Q: What surface does this antibody Fv cover on its target, a predicted Fe-Mo cluster-binding protein of the NifX family from Campylobacterota?

Target: MRVVYPTDENMGYLSRRGAHFGKAKFYTIIILEDGKIVDVDVIENPGHSSGACANAVSNIMALNPDALVVSGIGGSPAAKFAEAGLDVYYDPESPTVEKSIEKLLKNELKNISGQGTCSAH

Starting binder: VH: QVQLVQSGAEVKKPGASVKVSCETSGYTSTDDNSSWVRQAPGHGLEWMGWINPNAGETNYAQKLQGRVTMTTDTSTSTAYMELRSLRSDDTAVYYCARGEPLRHTADYWGQGTLVTVSS VL: DIQMTQSPSSVSASVGDRVTITCRASQGFHYKKAWFQHKPGKAPKLLIYALSTLQSGVPSRFSGSGSGTDFTLTISSLQPEDFATYYCQQYFGQRFTFGQGTRLEIK

Computed backbone of the complex, before any changes:
Amino acid sequence: MRVVYPTDENMGYLSRRGAHFGKAKFYTIIILEDGKIVDVDVIENPGHSSGACANAVSNIMALNPDALVVSGIGGSPAAKFAEAGLDVYYDPESPTVEKSIEKLLKNELKNISGQGTCSAH
Amino acid sequence: QVQLVQSGAEVKKPGASVKVSCETSGYTSTDDNSSWVRQAPGHGLEWMGWINPNAGETNYAQKLQGRVTMTTDTSTSTAYMELRSLRSDDTAVYYCARGEPLRHTADYWGQGTLVTVSS
Amino acid sequence: DIQMTQSPSSVSASVGDRVTITCRASQGFHYKKAWFQHKPGKAPKLLIYALSTLQSGVPSRFSGSGSGTDFTLTISSLQPEDFATYYCQQYFGQRFTFGQGTRLEIK
């Protein structure tokens, strides 16, 4: 299972999470098997310097994600992920990927597919 | 060693409600989603919905919206499914099932509860 | 809504035969797919999850594969205990969908 986290660091699962899914410096990909992290991949976000939210959806989908975990997302990108059937989890509190993964594995994060968490789209 | 034990068979009249319980025993994560699936006589498996016991989130099959409520009681490790405004075509075996949220399926199943709706 | 078409509706086969059951979804992820065995008077039993991962305790004669929205269950050498109805299942858009079932009868 491939879980994508927008992050501000290239520190694997210790990375600090980005505030906005499209503006983060990196995408950190967590590979889960049987509730355990078995691999971590970190990719530079090609859209970080451009600020293009439309490209963010396609850039994330190109990572072949099973789920996306965000600190914030606009309604339009959220709707596009929902059309693709991607699970999008909302975690506004965890500072790092590791802390967020702990909540995800405990089923503590809401699935917000199709719902934005930001007043600006 | 994980067992899901459901409440006993029920006979109901049209327009009534039924509430089926599903108690988990043995070692299991209380974090797993609880799913409900039914099978009417001569028909296939029909997914009814699931509930996330920690986030409180529910998701119901479209045809059952407004008639079904799923709840959990973590202090007793029990899930509940209530189906209201019963019709004769709600006659079915009702299963509870559990699975890891990220596996997108269910690997532990209850024994089933027959609900018969007849006048 | 997702439409799931399972074929064949029934199959009659001999012990030792190779049996293939196919499921087609109107849309869905490649990996969020499962197969169940269901016998009368028993609860459904998970065989395959994540498209091709064999559930613990399931015999290796069962296998899953797929491409796009098409996926298959294969029984490489049919045994007498494999008499059952088989259901495909997919997860998409936070919802589960089952195929209509394939009844496997042993000659």
């Amino acid at each position: 299972m491939r879980v994508v986290y927008p992050t501000d660091e290239n520190m694997g699962y210790l990375s600090r999470r980005g505030a906005h899914f499209g503006k983060a410096k990196f995408y950190t990909i967590i590979i889960l098997e049987d509730g355990k992290i078995v691999d971590v991949d970190v990719i530079e976000n090609p859209g970080h310097s451009s600020g293009a939210c439309a490209n963010a959806v396609s850039n994330i989908m190109a990572l072949n994600p099973d789920a996306l975990v965000v600190s914030g997302i606009g309604g339009s990108p959220a709707a596009k992920f929902a059309e693709a059937g991607l699970d999008v989890y909302y975690d506004p509190e965890s500072p790092t990927v590791e802390k967020s993964i702990e909540k995800l594995l405990k089923n503590e994060l809401k699935n917000i597919s199709g719902q934005g968490t930001c007043s600006a789209h | 060693q994980v067992q899901l034990v459901q409440s006993g068979a029920e006979v109901k009249k049209p327009g009534a409600s039924v509430k089926v319980s599903c108690e988990t025993s043995g070692y299991t994560s209380t974090d797993d989603n609880s799913s409900w699936v039914r099978q009417a006589p001569g028909h296939g498996l029909e997914w009814m919905g699931w509930i996330n016991p920690n986030a409180g989130e529910t998701n119901y099959a479209q045809k059952l919206q407004g008639r079904v409520t799923m709840t959990t009681d973590t202090s007793t490790s029990t899930a509940y499914m209530e189906l209201r405004s019963l019709r004769s075509d709600d006659t079915a075996v009702y299963y509870c099932a559990r699975g890891e949220p990220l596996r997108h399926t269910a690997d532990y199943w209850g024994q089933g509860t027959l609900v018969t709706v007849s006048s | 809504d997702i439409q799931m078409t399972q074929s064949p509706s029934s199959v009659s086969a001999s012990v030792g035969d190779r049996v293939t059951i196919t499921c087609r979804a109107s849309q869905g992820f490649h990996y969020k797919k499962a197969w169940f065995q269901h016998k009368p008077g028993k609860a459904p039993k998970l065989l395959i999850y994540a498209l091709s991962t064999l559930q613990s305790g399931v015999p290796s004669r069962f296998s899953g594969s797929g491409s796009g929205t098409d996926f298959t269950l294969t029984i490489s050498s049919l045994q007498p205990e494999d008499f059952a109805t088989y259901y495909c299942q997919q997860y998409f858009g936070q919802r589960f969908t089952f195929g209509q079932g394939t009844r496997l009868e042993i000659k």

A: Mostly loops and neighboring helix ends. The heavy chain covers target Met1 and the stretch from Leu104 to Asn111, while the light chain lies mainly over Asp66 and Ala84 through Asp87. Antibody numbering runs sequentially along each chain. All structures and outcomes here are computed, not measured.

Q: Light Phe29, in CDR-L1, rests against target Gly85 and Leu86. Is the Phe29Ile variant predicted to weaken or strengthen the association?

A: It weakens it, so the starting design remains the incumbent, the best so far. Isoleucine only grazes target Glu83 and Gly85, and light Tyr91 loses hold of target Asp87. A flat ring probably covers this loop better than a short, branched side chain.

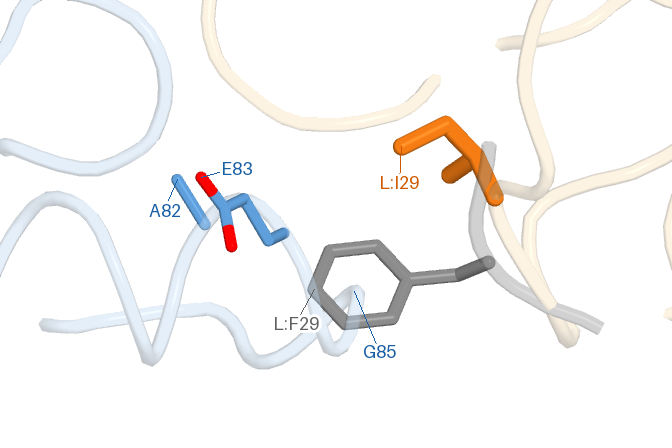
Light Phe29Ile, with the old binder overlaid on the new pose, shows the old side chain in gray, the new in orange and target Ala82, Glu83 and Gly85 in blue. Only one of the repeated predictions is pictured each time, with dashes for its possible hydrogen bonds; the text goes by what most predictions agree on, which may be fewer bonds.

Q: Heavy Asp32, in CDR-H1, just brushes target Asn107. After Asp32Tyr, is binding modelled as more or less avid?

A: More avid, it seems, and Tyr32 joins the incumbent. Tyrosine itself only brushes Asn107, but heavy Asn54 gains a hydrogen bond to that residue's backbone and heavy Leu102 reaches target Tyr89, while heavy Asp31 loosens. The benefit may be indirect.

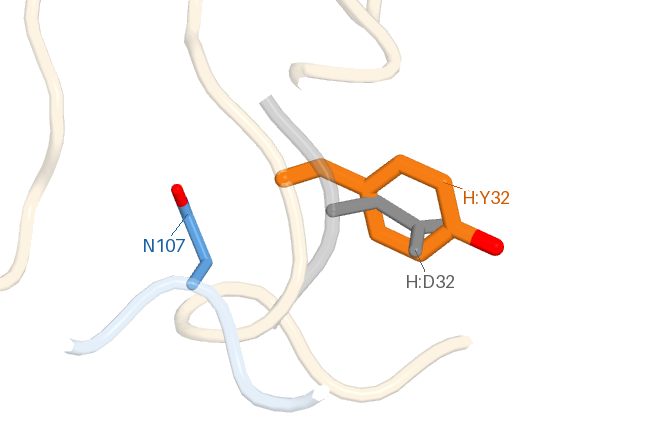
Heavy Asp32Tyr is shown beside target Asn107.

Q: Heavy Leu102, in CDR-H3, nestles against target Met1, Tyr89 and Leu104. True or false: Leu102Phe would favor predicted binding.

A: False; it would disfavor it, so leucine stays. Phenylalanine keeps Met1 but trades Tyr89 and Leu104 for Leu105. The rigid ring may fit this hydrophobic patch less well.

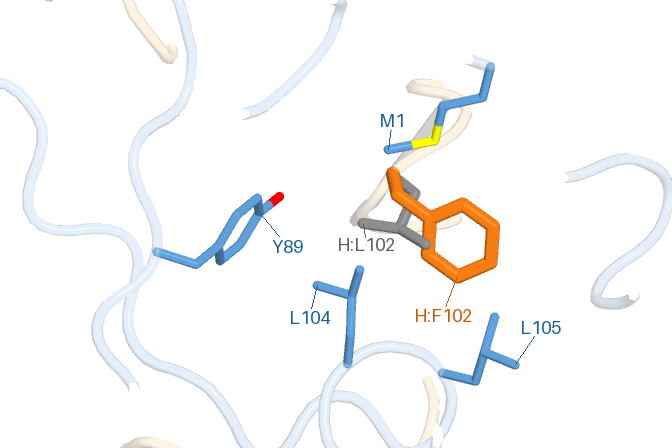
Heavy Leu102Phe is shown with target Met1, Tyr89, Leu104 and Leu105.

Q: Heavy Glu57, in CDR-H2, now skims target Lys110 and Asn111. Following Glu57Gln, how does the binder compare with the incumbent?

A: It is predicted to bind better, and Gln57 is carried forward. Glutamine hydrogen-bonds to the Asn111 backbone, and heavy Ala55 settles against target Lys110. The neutral amide, able to donate and accept hydrogen bonds, may suit this backbone better than a carboxylate.

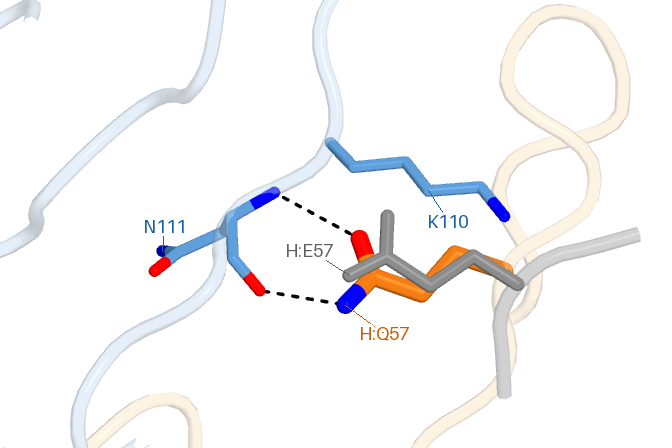
Heavy Glu57Gln is shown with target Lys110 and Asn111.

Q: Light Lys32, in CDR-L1, hydrogen-bonds to the backbone of target Asp66 and forms a salt bridge with Asp87. Does Lys32Tyr weaken or strengthen the modelled association?

A: It does neither, so lysine stays. Tyrosine keeps the backbone bond without the salt bridge. New contacts, from light Tyr31 to target Asp66 and light Tyr91 to target Asn111, may compensate.

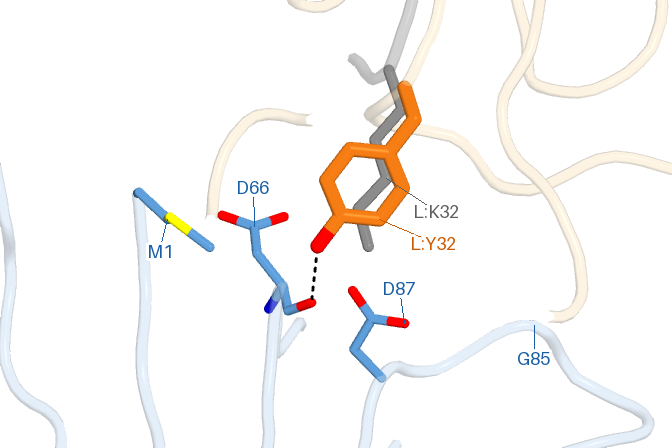
Light Lys32Tyr is shown with target Met1, Asp66, Gly85 and Asp87.

Q: Light Tyr49, a framework residue, has marginal contact with target Asp34. After Tyr49Phe, is binding more or less avid?

A: Apparently neither; predicted binding looks unchanged, and tyrosine stays. Phenylalanine makes no lasting contact, suggesting that the hydroxyl contributes little at this stage.

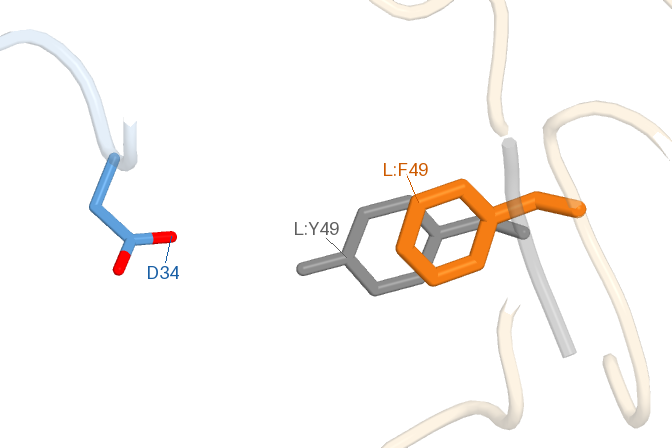
Light Tyr49Phe is shown near target Asp34.

Q: In the present incumbent, light Phe29 lies across target Ala84, Gly85 and Leu86. True or false: in this setting, Phe29Ile would favor binding.

A: False; it is predicted to disfavor binding, and phenylalanine stays. Isoleucine has no stable target contact, and light Tyr91 again loses its hydrogen bond to target Asp87. The ring may help seat its neighbors too.

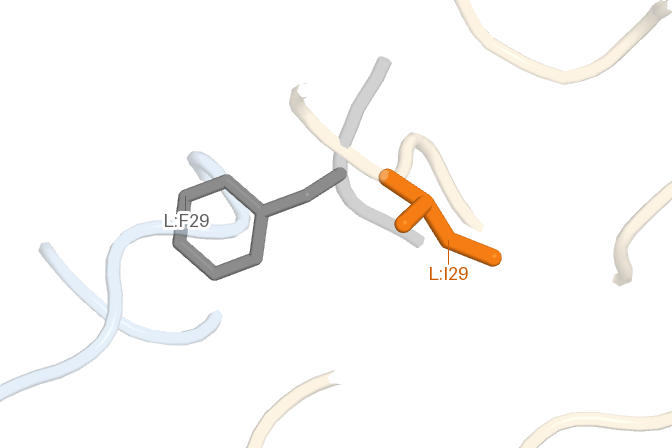
Light Phe29Ile is shown with the old binder overlaid on the new pose and no target residue near enough to draw.

Q: Heavy Pro101, in CDR-H3, leans on target Asn107. Following Pro101Ile, how does the binder compare?

A: It is expected to bind comparably, so proline stays. Isoleucine contacts target Leu104 and Asn107, and its backbone hydrogen-bonds to Tyr89. Heavy Arg103 replaces Leu102 against target Met1, so the loop may simply be exchanging contacts.

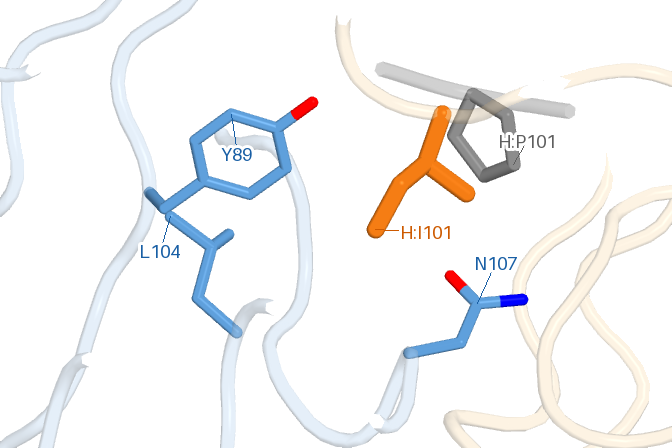
Heavy Pro101Ile is shown with target Tyr89, Leu104 and Asn107.

Q: Heavy Asn54, in CDR-H2, hydrogen-bonds to the backbone of target Lys106 and sits against Asn107 and Glu108. Does Asn54Asp weaken or strengthen the association?

A: It weakens it in the prediction, so asparagine stays. Aspartate loses the bond and only skims Asn107 and Glu108. It probably cannot serve as donor to the backbone carbonyl, and Glu108 may repel its charge.

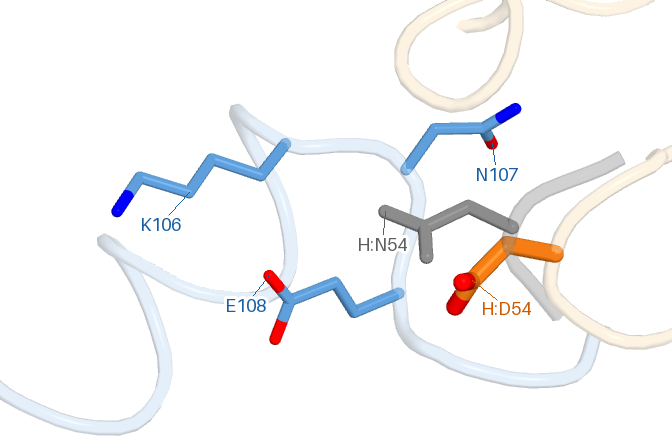
Heavy Asn54Asp is shown with target Lys106, Asn107 and Glu108.

Q: Starting from the same heavy Asn54 contacts, does Asn54His make binding more or less avid?

A: Apparently neither; modelled binding holds level, and the incumbent stands. Histidine preserves the Lys106 bond and both neighboring contacts. Its ring can donate a hydrogen bond, supporting the idea that this position needs a donor.

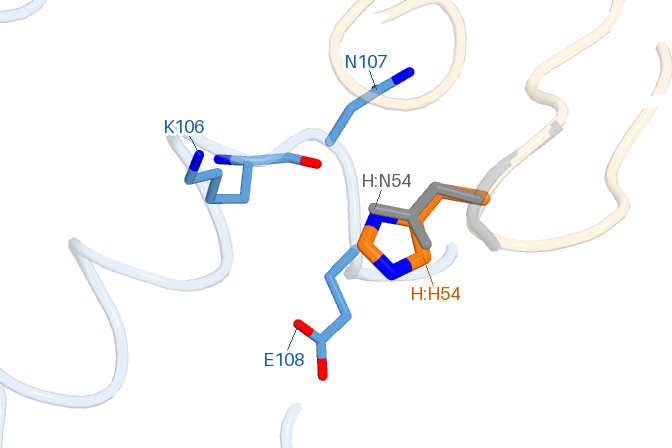
Heavy Asn54His is shown with target Lys106, Asn107 and Glu108.

Q: Light Phe92, in CDR-L3, covers target Ala84 and Gly85. True or false: Phe92Leu would favor binding.

A: False; it is computed to disfavor binding, so phenylalanine stays. Leucine keeps Gly85 but loses Ala84. These small residues likely offer a shallow surface that a broad ring covers better.

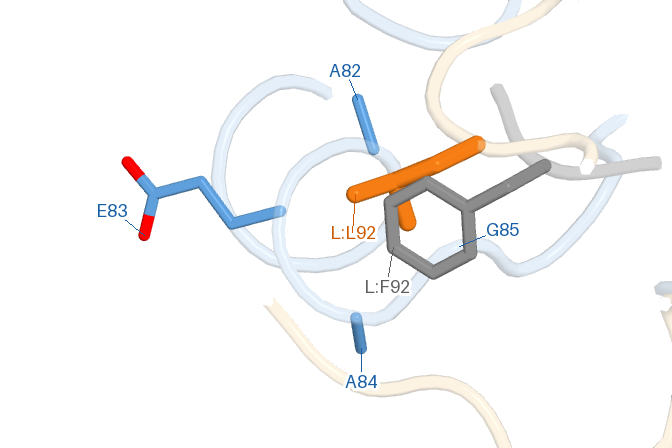
Light Phe92Leu is shown with target Ala82, Glu83, Ala84 and Gly85.

Q: Heavy Asp31, in CDR-H1, now only grazes target Lys106 and Asn107. Following Asp31Glu, how does the binder compare?

A: Its predicted binding is comparable, and aspartate stays. Glutamate is just as loosely engaged, so the extra length seems to offer nothing.

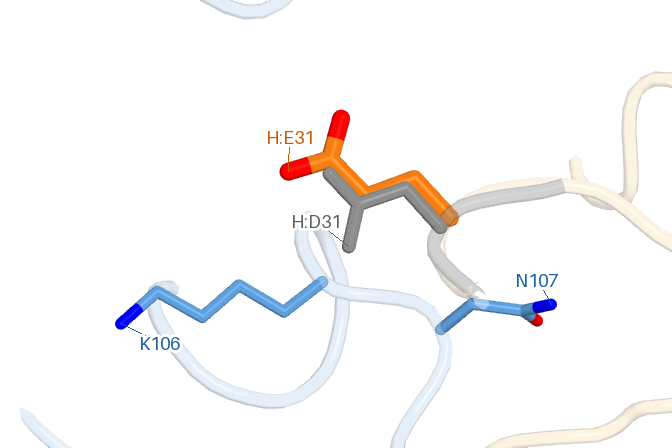
Heavy Asp31Glu is shown with target Lys106 and Asn107.

Q: Light Gly93, in CDR-L3, brushes target Gly85. Does Gly93Leu weaken or strengthen the modelled association?

A: It does neither, so glycine stays. Leucine reaches target Ala82 and light Tyr91 bonds to target Asn111, but light Phe29 slips off Gly85. Gains and losses may cancel.

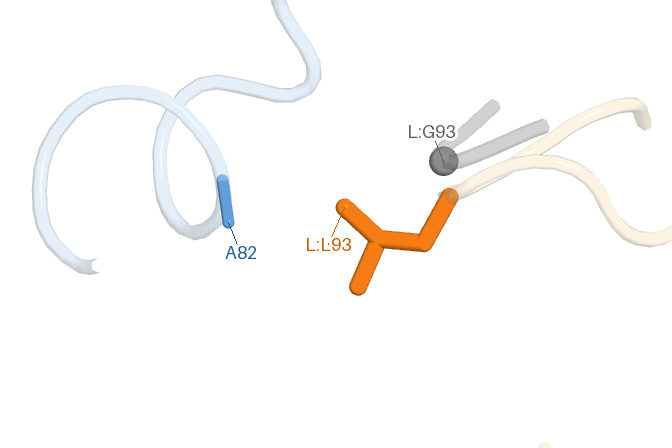
Light Gly93Leu is shown with target Ala82.

Q: Light His30, in CDR-L1, makes no consistent target contact. After His30Arg, is binding more or less avid?

A: More avid, the prediction suggests, and Arg30 enters the incumbent. Arginine has no consistent contact either, though light Gly93 gains a backbone-to-backbone hydrogen bond with target Gly85. That bond also appears in the disfavored heavy Asn54Asp variant, so contacts alone do not explain the gain.

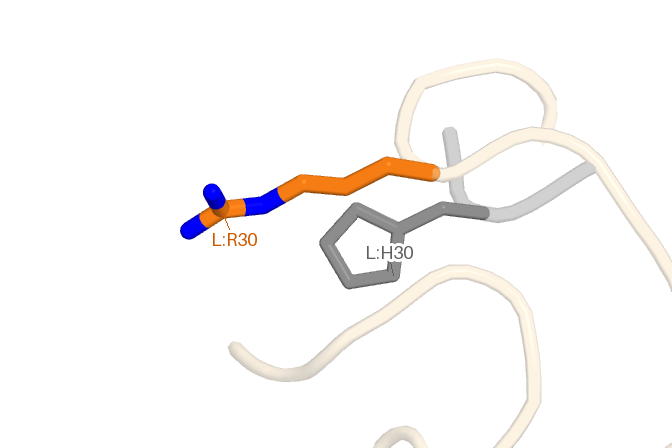
Light His30Arg is shown with no target residue near enough to draw.

Q: Heavy Ala55, in CDR-H2, sits against target Lys110. True or false: Ala55Ile would favor binding.

A: False; predicted binding would be unaffected, and alanine stays. Isoleucine keeps Lys110 and adds Glu108, but hydrophobic bulk probably earns little between charged loop residues.

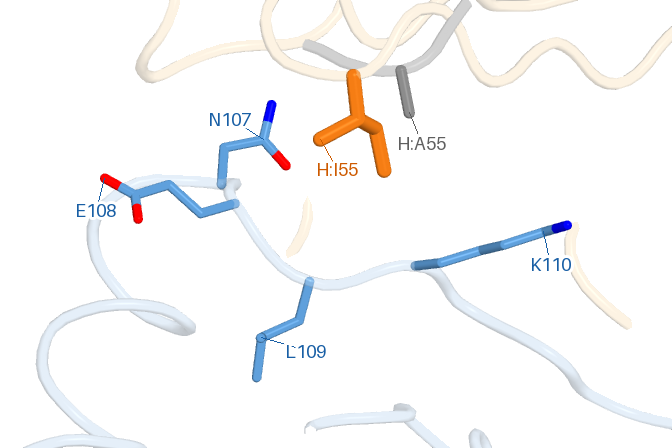
Heavy Ala55Ile is shown with target Asn107, Glu108, Leu109 and Lys110.

Q: Which design is best overall?

A: The one with heavy Asp32Tyr/Glu57Gln and light His30Arg. It is predicted to bind far better than the starting design, with a confidently modelled interface.

Final binder: VH: QVQLVQSGAEVKKPGASVKVSCETSGYTSTDYNSSWVRQAPGHGLEWMGWINPNAGQTNYAQKLQGRVTMTTDTSTSTAYMELRSLRSDDTAVYYCARGEPLRHTADYWGQGTLVTVSS VL: DIQMTQSPSSVSASVGDRVTITCRASQGFRYKKAWFQHKPGKAPKLLIYALSTLQSGVPSRFSGSGSGTDFTLTISSLQPEDFATYYCQQYFGQRFTFGQGTRLEIK

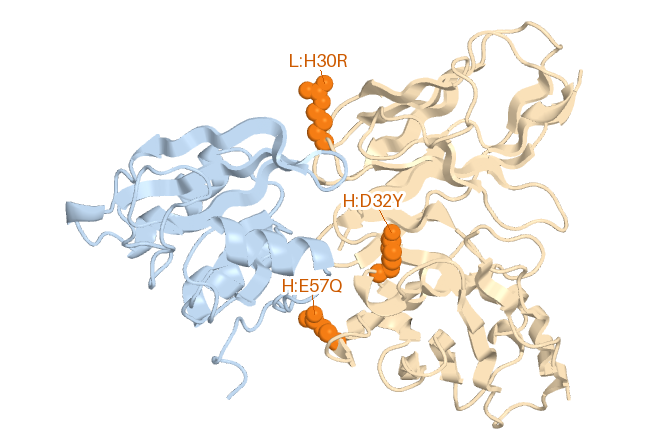
The final complex shows the target in pale blue, the binder in pale orange and the substituted side chains as orange spheres.

Q: What does this target want from a binder?

A: The predictions favor aromatic rings at light 29 and 92 over target Ala84 to Leu86, and leucine at heavy 102 against target Met1 and Leu104. Along target Lys106 to Asn111 they favor neutral hydrogen-bonding side chains: asparagine or histidine at heavy 54 and glutamine at heavy 57. Heavy Asn33 and Asn52 bond to target Asn107, and light Tyr91 to target Asp87, though none is tested by substitution. Heavy Tyr32 and light Arg30 are preferred for less clear reasons.

The predictions argue against isoleucine at light 29, leucine at light 92, phenylalanine at heavy 102 and acidic side chains at heavy 54 or 57. Extra hydrophobic contact from heavy 55, heavy 101 or light 93 brings no predicted gain.